The binding site on this target sets two problems at once. Part of it is greasy and aromatic, which rewards a binder that buries carbon-rich side chains. Much of the rest is lined with lysines and arginines, which reward negative charge and repel positive charge. A small helical protein has to satisfy both from a few helix faces. The target is a YfjD family protein from Bacillaceae, and the binder is a 67-residue minibinder. All structures and outcomes here are computed, a prediction model's view of the interface and not a laboratory result.

Target sequence: MQDKHIKMKPSNILRVWSGLFTIGGTFVCAFLAWQGLKFNSSYSLLYLGTGVFLFPFFANMMFWGLPAYIPGKVIFEIIPGENGIIKSKNKVVPIREINDIEMVRNILTLYNSIRIKTTDGKNIYIKTYNVIPDYGFFEAIDNYAFPYMNPYAKEVWNRKIENNQLLKDLNFVRKDHKIDQ

Starting binder sequence: SLKEKLKKIFRIIYFFHILFIIFLAEVLKEENKDDEEKVKEILQMAISEIQNTIDDLDDIEKYIDAN

Co-folded model of the target and the binder:
Amino acid sequence: MQDKHIKMKPSNILRVWSGLFTIGGTFVCAFLAWQGLKFNSSYSLLYLGTGVFLFPFFANMMFWGLPAYIPGKVIFEIIPGENGIIKSKNKVVPIREINDIEMVRNILTLYNSIRIKTTDGKNIYIKTYNVIPDYGFFEAIDNYAFPYMNPYAKEVWNRKIENNQLLKDLNFVRKDHKIDQ
Amino acid sequence: SLKEKLKKIFRIIYFFHILFIIFLAEVLKEENKDDEEKVKEILQMAISEIQNTIDDLDDIEKYIDAN
């Protein structure tokens, strides 16, 4: 009953970068709004307007990203095997039922999400909090999920690897799982 | 208690996150109403993100209770 669990955890570098942007932005906007409320400069209305308008955006992103900082947080798991799954808390997707899996920009949150298109036409979105590097995502899927994907999904995934400029720039090398069996 | 006040604050904040997701999804749905596949994708994305927000709140509340 012991399956190999590949747990994808937040990158500490991306945690720090994301934190500086979101928390820093929040405090800068609060500071601008406070300075504008003094009405002691010809630019006071600009400071107030900018701070009040942008504060909700940065504060929202700050609170939206907070769960990524919980110690021991796992963003998603891959359990390889013929009956393997990709799992994120309450979202469980059998690998054989994946038609397409991709890191995409979530237009509702502006954070990156892992989009899984299933064989029954559903789209499932796993939140990454922008703490999973693209290279690590491709490496994990290619090493631990790809061997168990259906033939259609394997063809789609192979095309993604071939056409991805970032992977070319980083000299991404695929593991030869089919031979190592 | 402090733990209960903290949880209440996060519940309020995350409730507004859900309202924002719904609002933005409605705006994007109307802007893309001629593309039925895009509308379906937007709605599926919104449902997924509401679920993610509820799960995040649960994780935060459990962390608060443990510490």

On the target, Phe63, Trp64, Leu66, Pro67, Ile107 and Leu108 form the greasy part, while Lys73, Lys89, Lys91, Arg115 and Lys127 supply the positive charge. Helix 1 of the binder mostly meets the first group. Helix 2 runs from Ile107 and Leu108 across the strands to the lysines. The starting design is the first incumbent.

### Leu24Phe with Gln51Lys

This variant changes Leu24 on helix 1 and Gln51 on helix 2. It ranks worse than the incumbent, which stays. Leu24 rests against the target's Leu108, and Phe24 does the same. Gln51 only grazes the target's Lys91, and Lys51 has no steady partner. A new positive charge near a lysine may be unhelpful, but the pair does not show which substitution costs more.

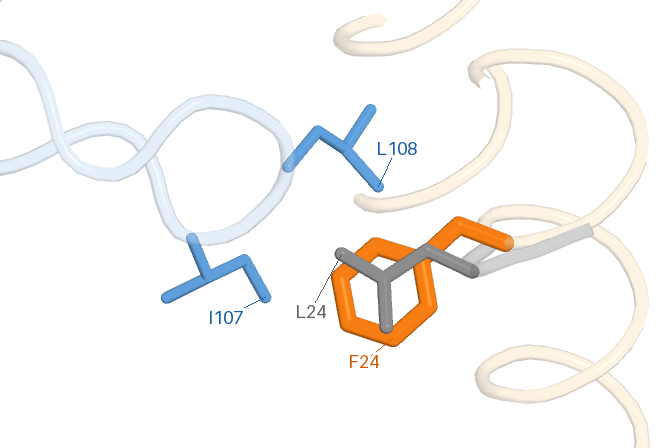
Leu24Phe beside the target's Ile107 and Leu108, with the old side chain gray, the new one orange and the target residues blue. Each close-up shows one of several predicted models, with close polar atoms joined by dashes; the text follows the consensus of the predictions, so the two can differ.

### Met45Ala with Gln51Lys

Here Met45, in the middle of helix 2, becomes alanine, again alongside Gln51Lys. The variant is predicted to bind far more weakly, and the incumbent is kept. Met45 reaches the target's Asn106, Ile107, Leu108 and Tyr125; Ala45 keeps only Tyr125. The likely reason is size, since alanine is too short to fill the space methionine occupied, though Lys51 may contribute.

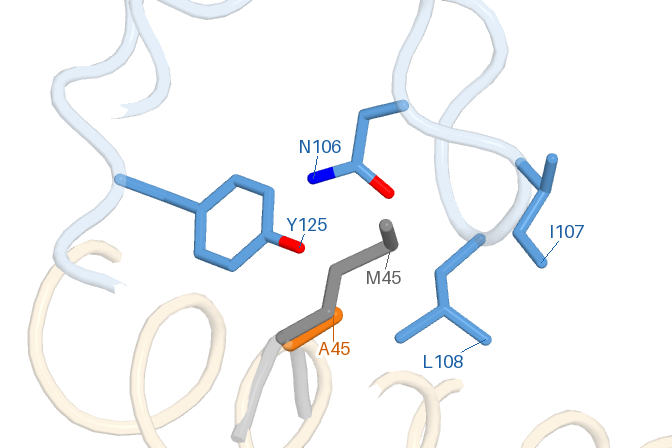
Met45Ala beside the target's Asn106, Ile107, Leu108 and Tyr125.

### Asp55Tyr with Tyr63Arg

Both substitutions fall in the later part of helix 2. The modelled interaction gets far weaker, so neither is carried forward. Asp55 sits by the target's Lys89 and hydrogen-bonds to Asn90; Tyr55 still touches both residues but brings no negative charge. Tyr63 lies against Ile70 and Pro71, and Arg63 keeps only Pro71, with a hydrogen bond to its backbone. Neighboring Asp58 also loses its salt bridge with Lys89. Lost negative charge beside a lysine is a plausible cause, but the two changes cannot be separated.

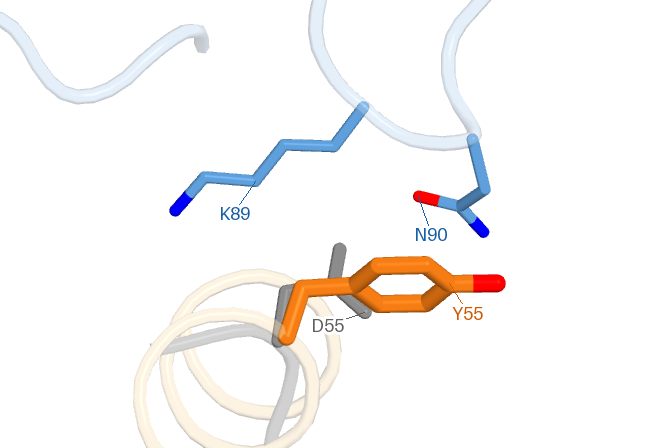
Asp55Tyr beside the target's Lys89 and Asn90.

### Met45Phe with Asp56Glu

Met45 takes a bulkier, aromatic side chain, and Asp56 a longer one of the same charge. The variant ranks worse, and the incumbent stays. Phe45 keeps all four of methionine's neighbors. Glu56 still meets the target's Pro67 and Tyr129 but loses the salt bridge with Lys127. On helix 1, Phe10, Tyr14 and His17 each lose a contact. Perhaps the larger ring shifts the helices slightly, but this is uncertain.

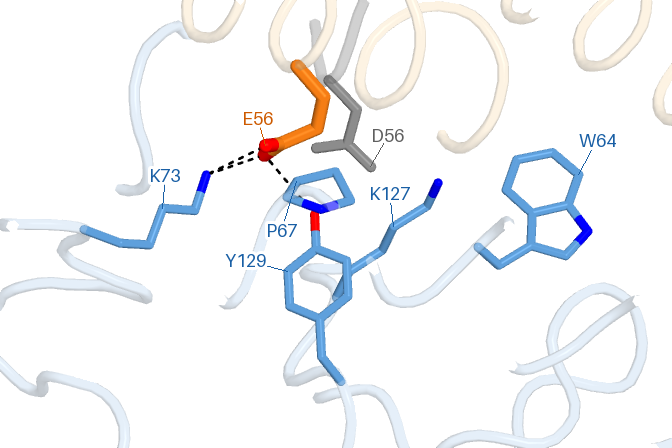
Asp56Glu beside the target's Trp64, Pro67, Lys73, Lys127 and Tyr129.

### Asp59Ala

This single substitution removes an acid near the end of helix 2. It is predicted to bind worse than the incumbent, which is retained. Asp59 forms salt bridges with the target's Lys73 and Lys89, whereas Ala59 merely grazes Ile70. The salt bridge between Asp58 and Lys89 disappears too. Alanine has no charge to offer two lysines, which probably explains the loss.

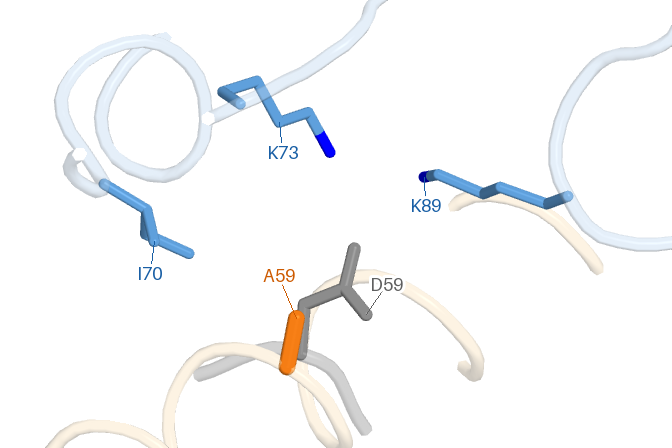
Asp59Ala beside the target's Ile70, Lys73 and Lys89.

### Asn52Phe

Asn52 faces the target's strands from helix 2, and here it becomes phenylalanine. The variant ranks better and becomes the new incumbent. Asn52 hydrogen-bonds to Lys91 and to the backbone of Tyr125. Phe52 gives up both bonds and instead lies against Ser113, Tyr125, Ile126 and Lys127. Glu41 loses its contacts with Arg115 and Tyr125, so the gain comes despite losses nearby. The broad nonpolar ring probably suits this patch better than a small polar group.

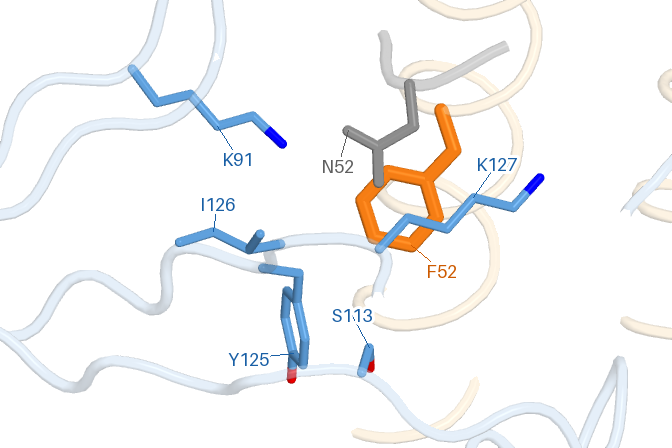
Asn52Phe beside the target's Lys91, Ser113, Tyr125, Ile126 and Lys127.

### Phe52Arg with Tyr63Ile

The newly placed Phe52 becomes arginine, and Tyr63 becomes isoleucine. The modelled interaction is far weaker, and the incumbent stands. Neither new side chain settles into a reliable position, so there are no new contacts to read. Arg52 would put a positive charge among Lys89, Lys91 and Lys127, and repulsion is a reasonable guess. The share due to Ile63 is unknown.

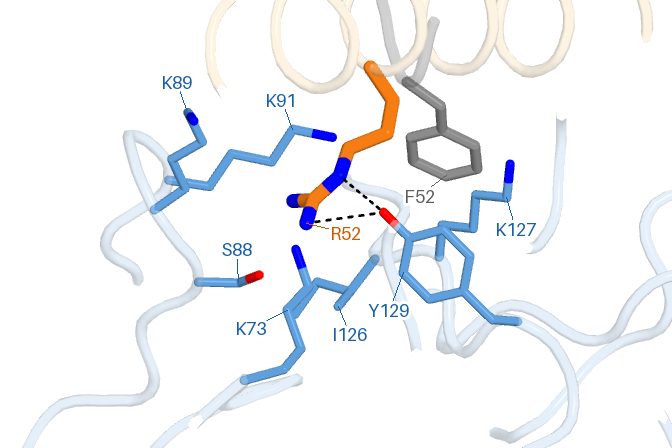
Phe52Arg beside the target's Lys73, Ser88, Lys89, Lys91, Ile126, Lys127 and Tyr129.

### Asp55Lys

Asp55 reverses its charge in this variant, with nothing else altered. It ranks worse and is not carried forward. Lys55 still touches the target's Lys89 and adds Asn90, and Glu41 regains its salt bridge with Arg115. Those gains do not rescue it. Two like charges now sit side by side where an acid had faced a lysine, the most likely reason for the drop.

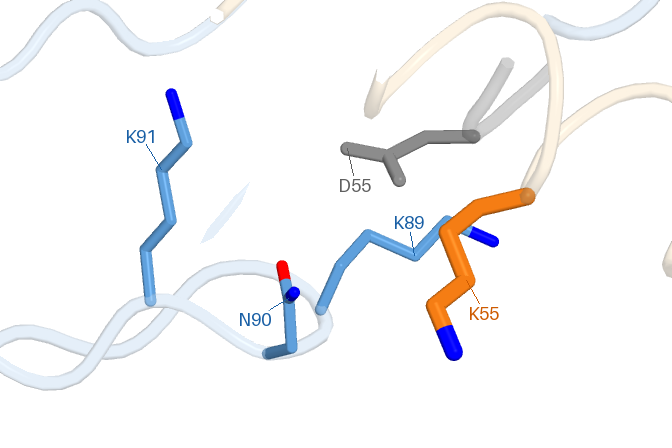
Asp55Lys beside the target's Lys89, Asn90 and Lys91.

### Ile21Leu

Ile21, on helix 1, is exchanged for its isomer leucine. The ranking is about the same, and the incumbent is kept. Both side chains only brush the target's Leu108 and Thr109. With size and greasiness nearly equal, little change is expected.

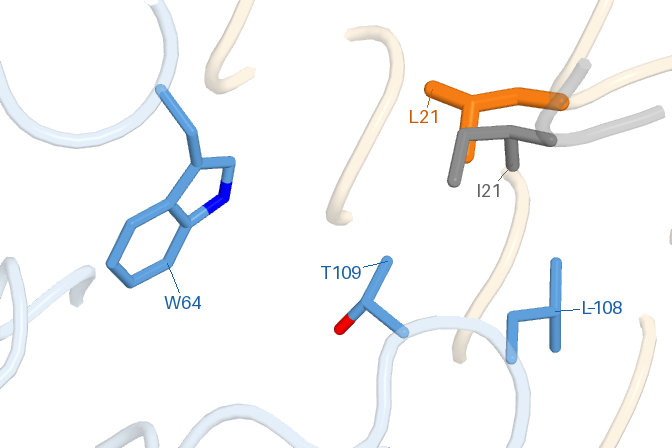
Ile21Leu beside the target's Trp64, Leu108 and Thr109.

### Phe10Ile with Leu24Glu

Two greasy residues on helix 1 change, one to a smaller side chain and one to an acid. The variant is predicted to bind more tightly, and both substitutions join the incumbent. The contacts do not explain this well. Phe10 lies against the target's Phe63 and Leu66, while Ile10 has no steady partner. Glu24 stays against Leu108, as leucine did. Ala25 gains Leu108 and Ile60 gains Leu66, but Glu49 loses its contacts with Asn106 and Thr109. Which substitution helps remains open.

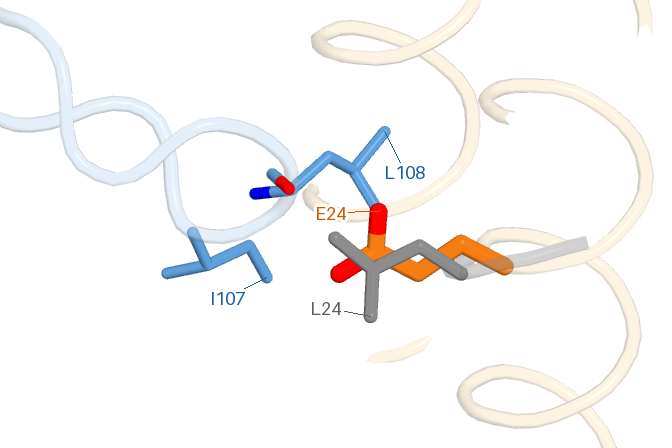
Leu24Glu beside the target's Ile107 and Leu108.

### Lys38Tyr with Gln44Glu

Both positions lie in the first half of helix 2. This variant ranks better, and both changes are carried forward. Lys38 scarcely meets the target's Ile107, while Tyr38 rests firmly against it. Gln44 hydrogen-bonds to Asn123; Glu44 keeps that bond and adds one to Tyr125. The salt bridge from Glu41 to Arg115 also returns. An aromatic ring beside isoleucine is a sensible match, though the credit cannot be divided.

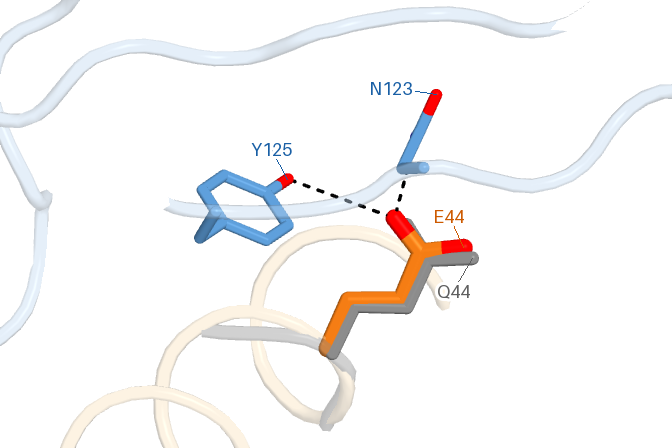
Gln44Glu beside the target's Asn123 and Tyr125.

### Tyr14Gly with Asp55Gly

Glycine replaces Tyr14 on helix 1 and Asp55 on helix 2. The variant ranks far worse, and the incumbent remains. Tyr14 lies against the target's Phe63 and hydrogen-bonds to its backbone; Gly14 just brushes Trp64. Asp55 rests on Lys89, which Gly55 hardly reaches. Glycine removes both side chains and also tends to loosen helices, so either effect could be at work.

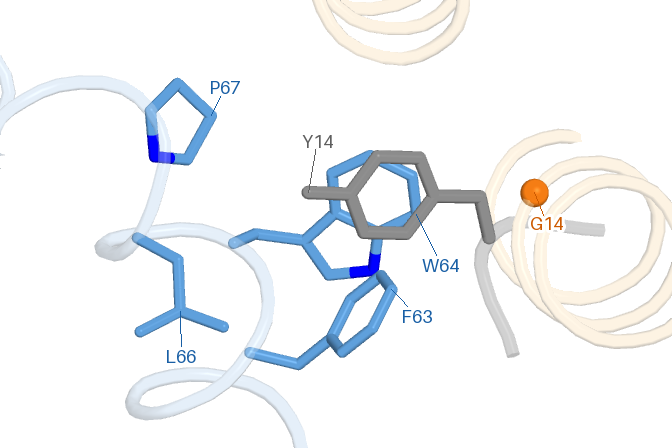
Tyr14Gly beside the target's Phe63, Trp64, Leu66 and Pro67.

### Phe52Tyr

This substitution adds one hydroxyl group to Phe52. The variant is predicted to bind more weakly, so phenylalanine stays. Tyr52 gains a hydrogen bond to the target's Ser88 and touches Lys89 and Lys91, but it leaves Ser113 and Tyr125. Ile10, Ala25 and Tyr38 each lose a contact as well. The added polarity may suit this patch less than a plain ring does.

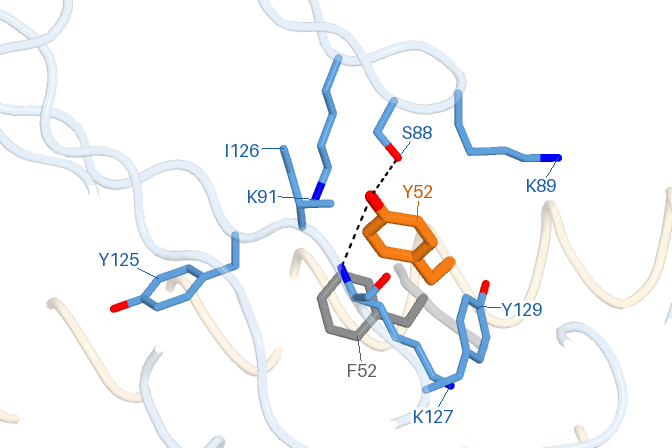
Phe52Tyr beside the target's Ser88, Lys89, Lys91, Tyr125, Ile126, Lys127 and Tyr129.

### Ile13Val

Ile13, on helix 1, loses one carbon. The outcome is essentially level, and the incumbent is unchanged. Isoleucine and valine both lie against the target's Phe63, so this small trim appears to be tolerated.

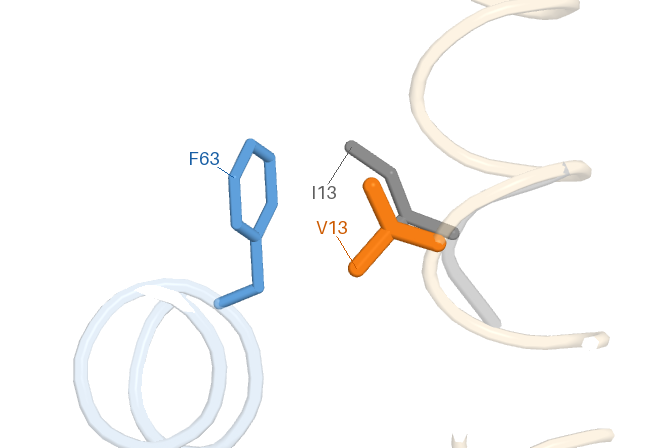
Ile13Val beside the target's Phe63.

### Met45Gly with Phe52Tyr

Phe52Tyr returns, now joined by glycine at Met45. The modelled interaction gets far weaker, and neither change is kept. Met45 meets the target's Asn106, Ile107 and Tyr125, while Gly45 only skims this region and loses a backbone hydrogen bond to Asn106. Phe52Tyr alone gives a smaller drop, so the missing methionine side chain probably adds to the damage.

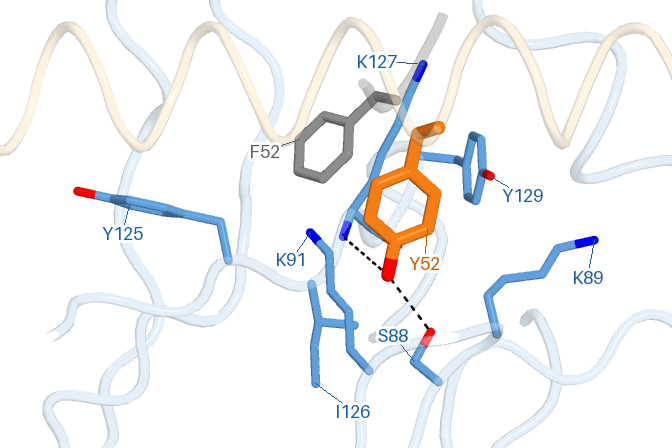
Phe52Tyr, in the variant that also carries Met45Gly, beside the target's Ser88, Lys89, Lys91, Tyr125, Ile126, Lys127 and Tyr129.

### Ile42Tyr with Asp56Trp

Two large aromatic residues enter helix 2. The variant ranks far worse, and the incumbent holds. Ile42 rests against the target's Ile107; Asp56 forms a salt bridge with Lys127 and a hydrogen bond to Tyr129. Neither replacement has a dependable modelled position. Tryptophan cannot supply the lost charge, a likely part of the problem, but Tyr42 may matter too.

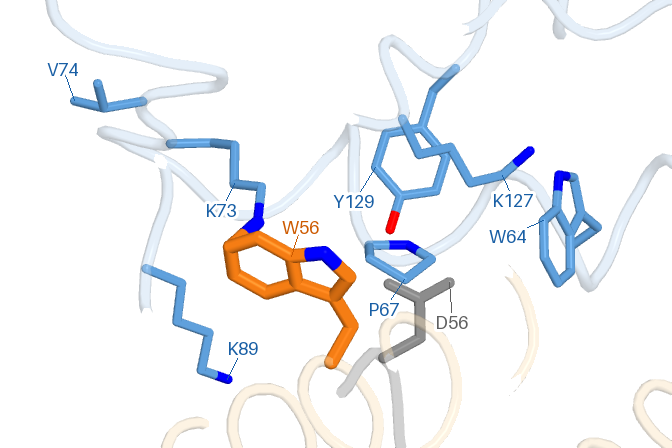
Asp56Trp beside the target's Trp64, Pro67, Lys73, Val74, Lys89, Lys127 and Tyr129.

### The best design

The overall best is the incumbent carrying Phe10Ile, Leu24Glu, Lys38Tyr, Gln44Glu and Asn52Phe. It ranks far better than the starting design, and its interface is modelled with confidence.

Final binder sequence: SLKEKLKKIIRIIYFFHILFIIFEAEVLKEENKDDEEYVKEILEMAISEIQFTIDDLDDIEKYIDAN

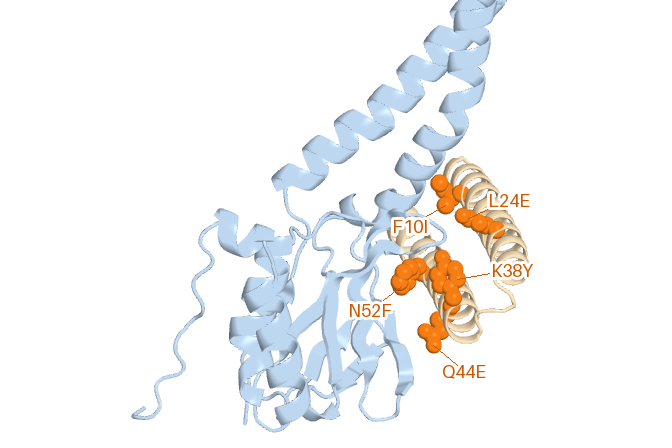
The whole final complex, with the target pale blue, the binder pale orange and the side chains that differ from the start shown as orange spheres.

### What this target wants from a binder

The predictions favor acids at the lysine-rich end of helix 2. Asp59 answers Lys73 and Lys89, and alanine there ranks worse. Asp55 beside Lys89 outranks lysine, and tyrosine and glycine also lose there, though in paired variants. Asp56 pairs with Lys127; glutamate and tryptophan both do worse, again in pairs.

Position 52 favors a plain aromatic ring. Phenylalanine outranks asparagine and tyrosine in single substitutions, and arginine fails in a pair. Position 45 favors methionine, which fills the space near Asn106, Ile107 and Tyr125; alanine, glycine and phenylalanine all lose, each with a partner change. Tyr14 against Phe63 and Tyr63 against Ile70 and Pro71 also look worth keeping, on paired evidence only.

Tyr38 and Glu44 arrive together in a better-ranked variant, as do Ile10 and Glu24, so their separate worth is unsettled. Positions 13 and 21 accept similar greasy side chains with little effect. What to avoid is added positive charge near the lysines, and glycine or alanine where a side chain fills space or carries a needed charge.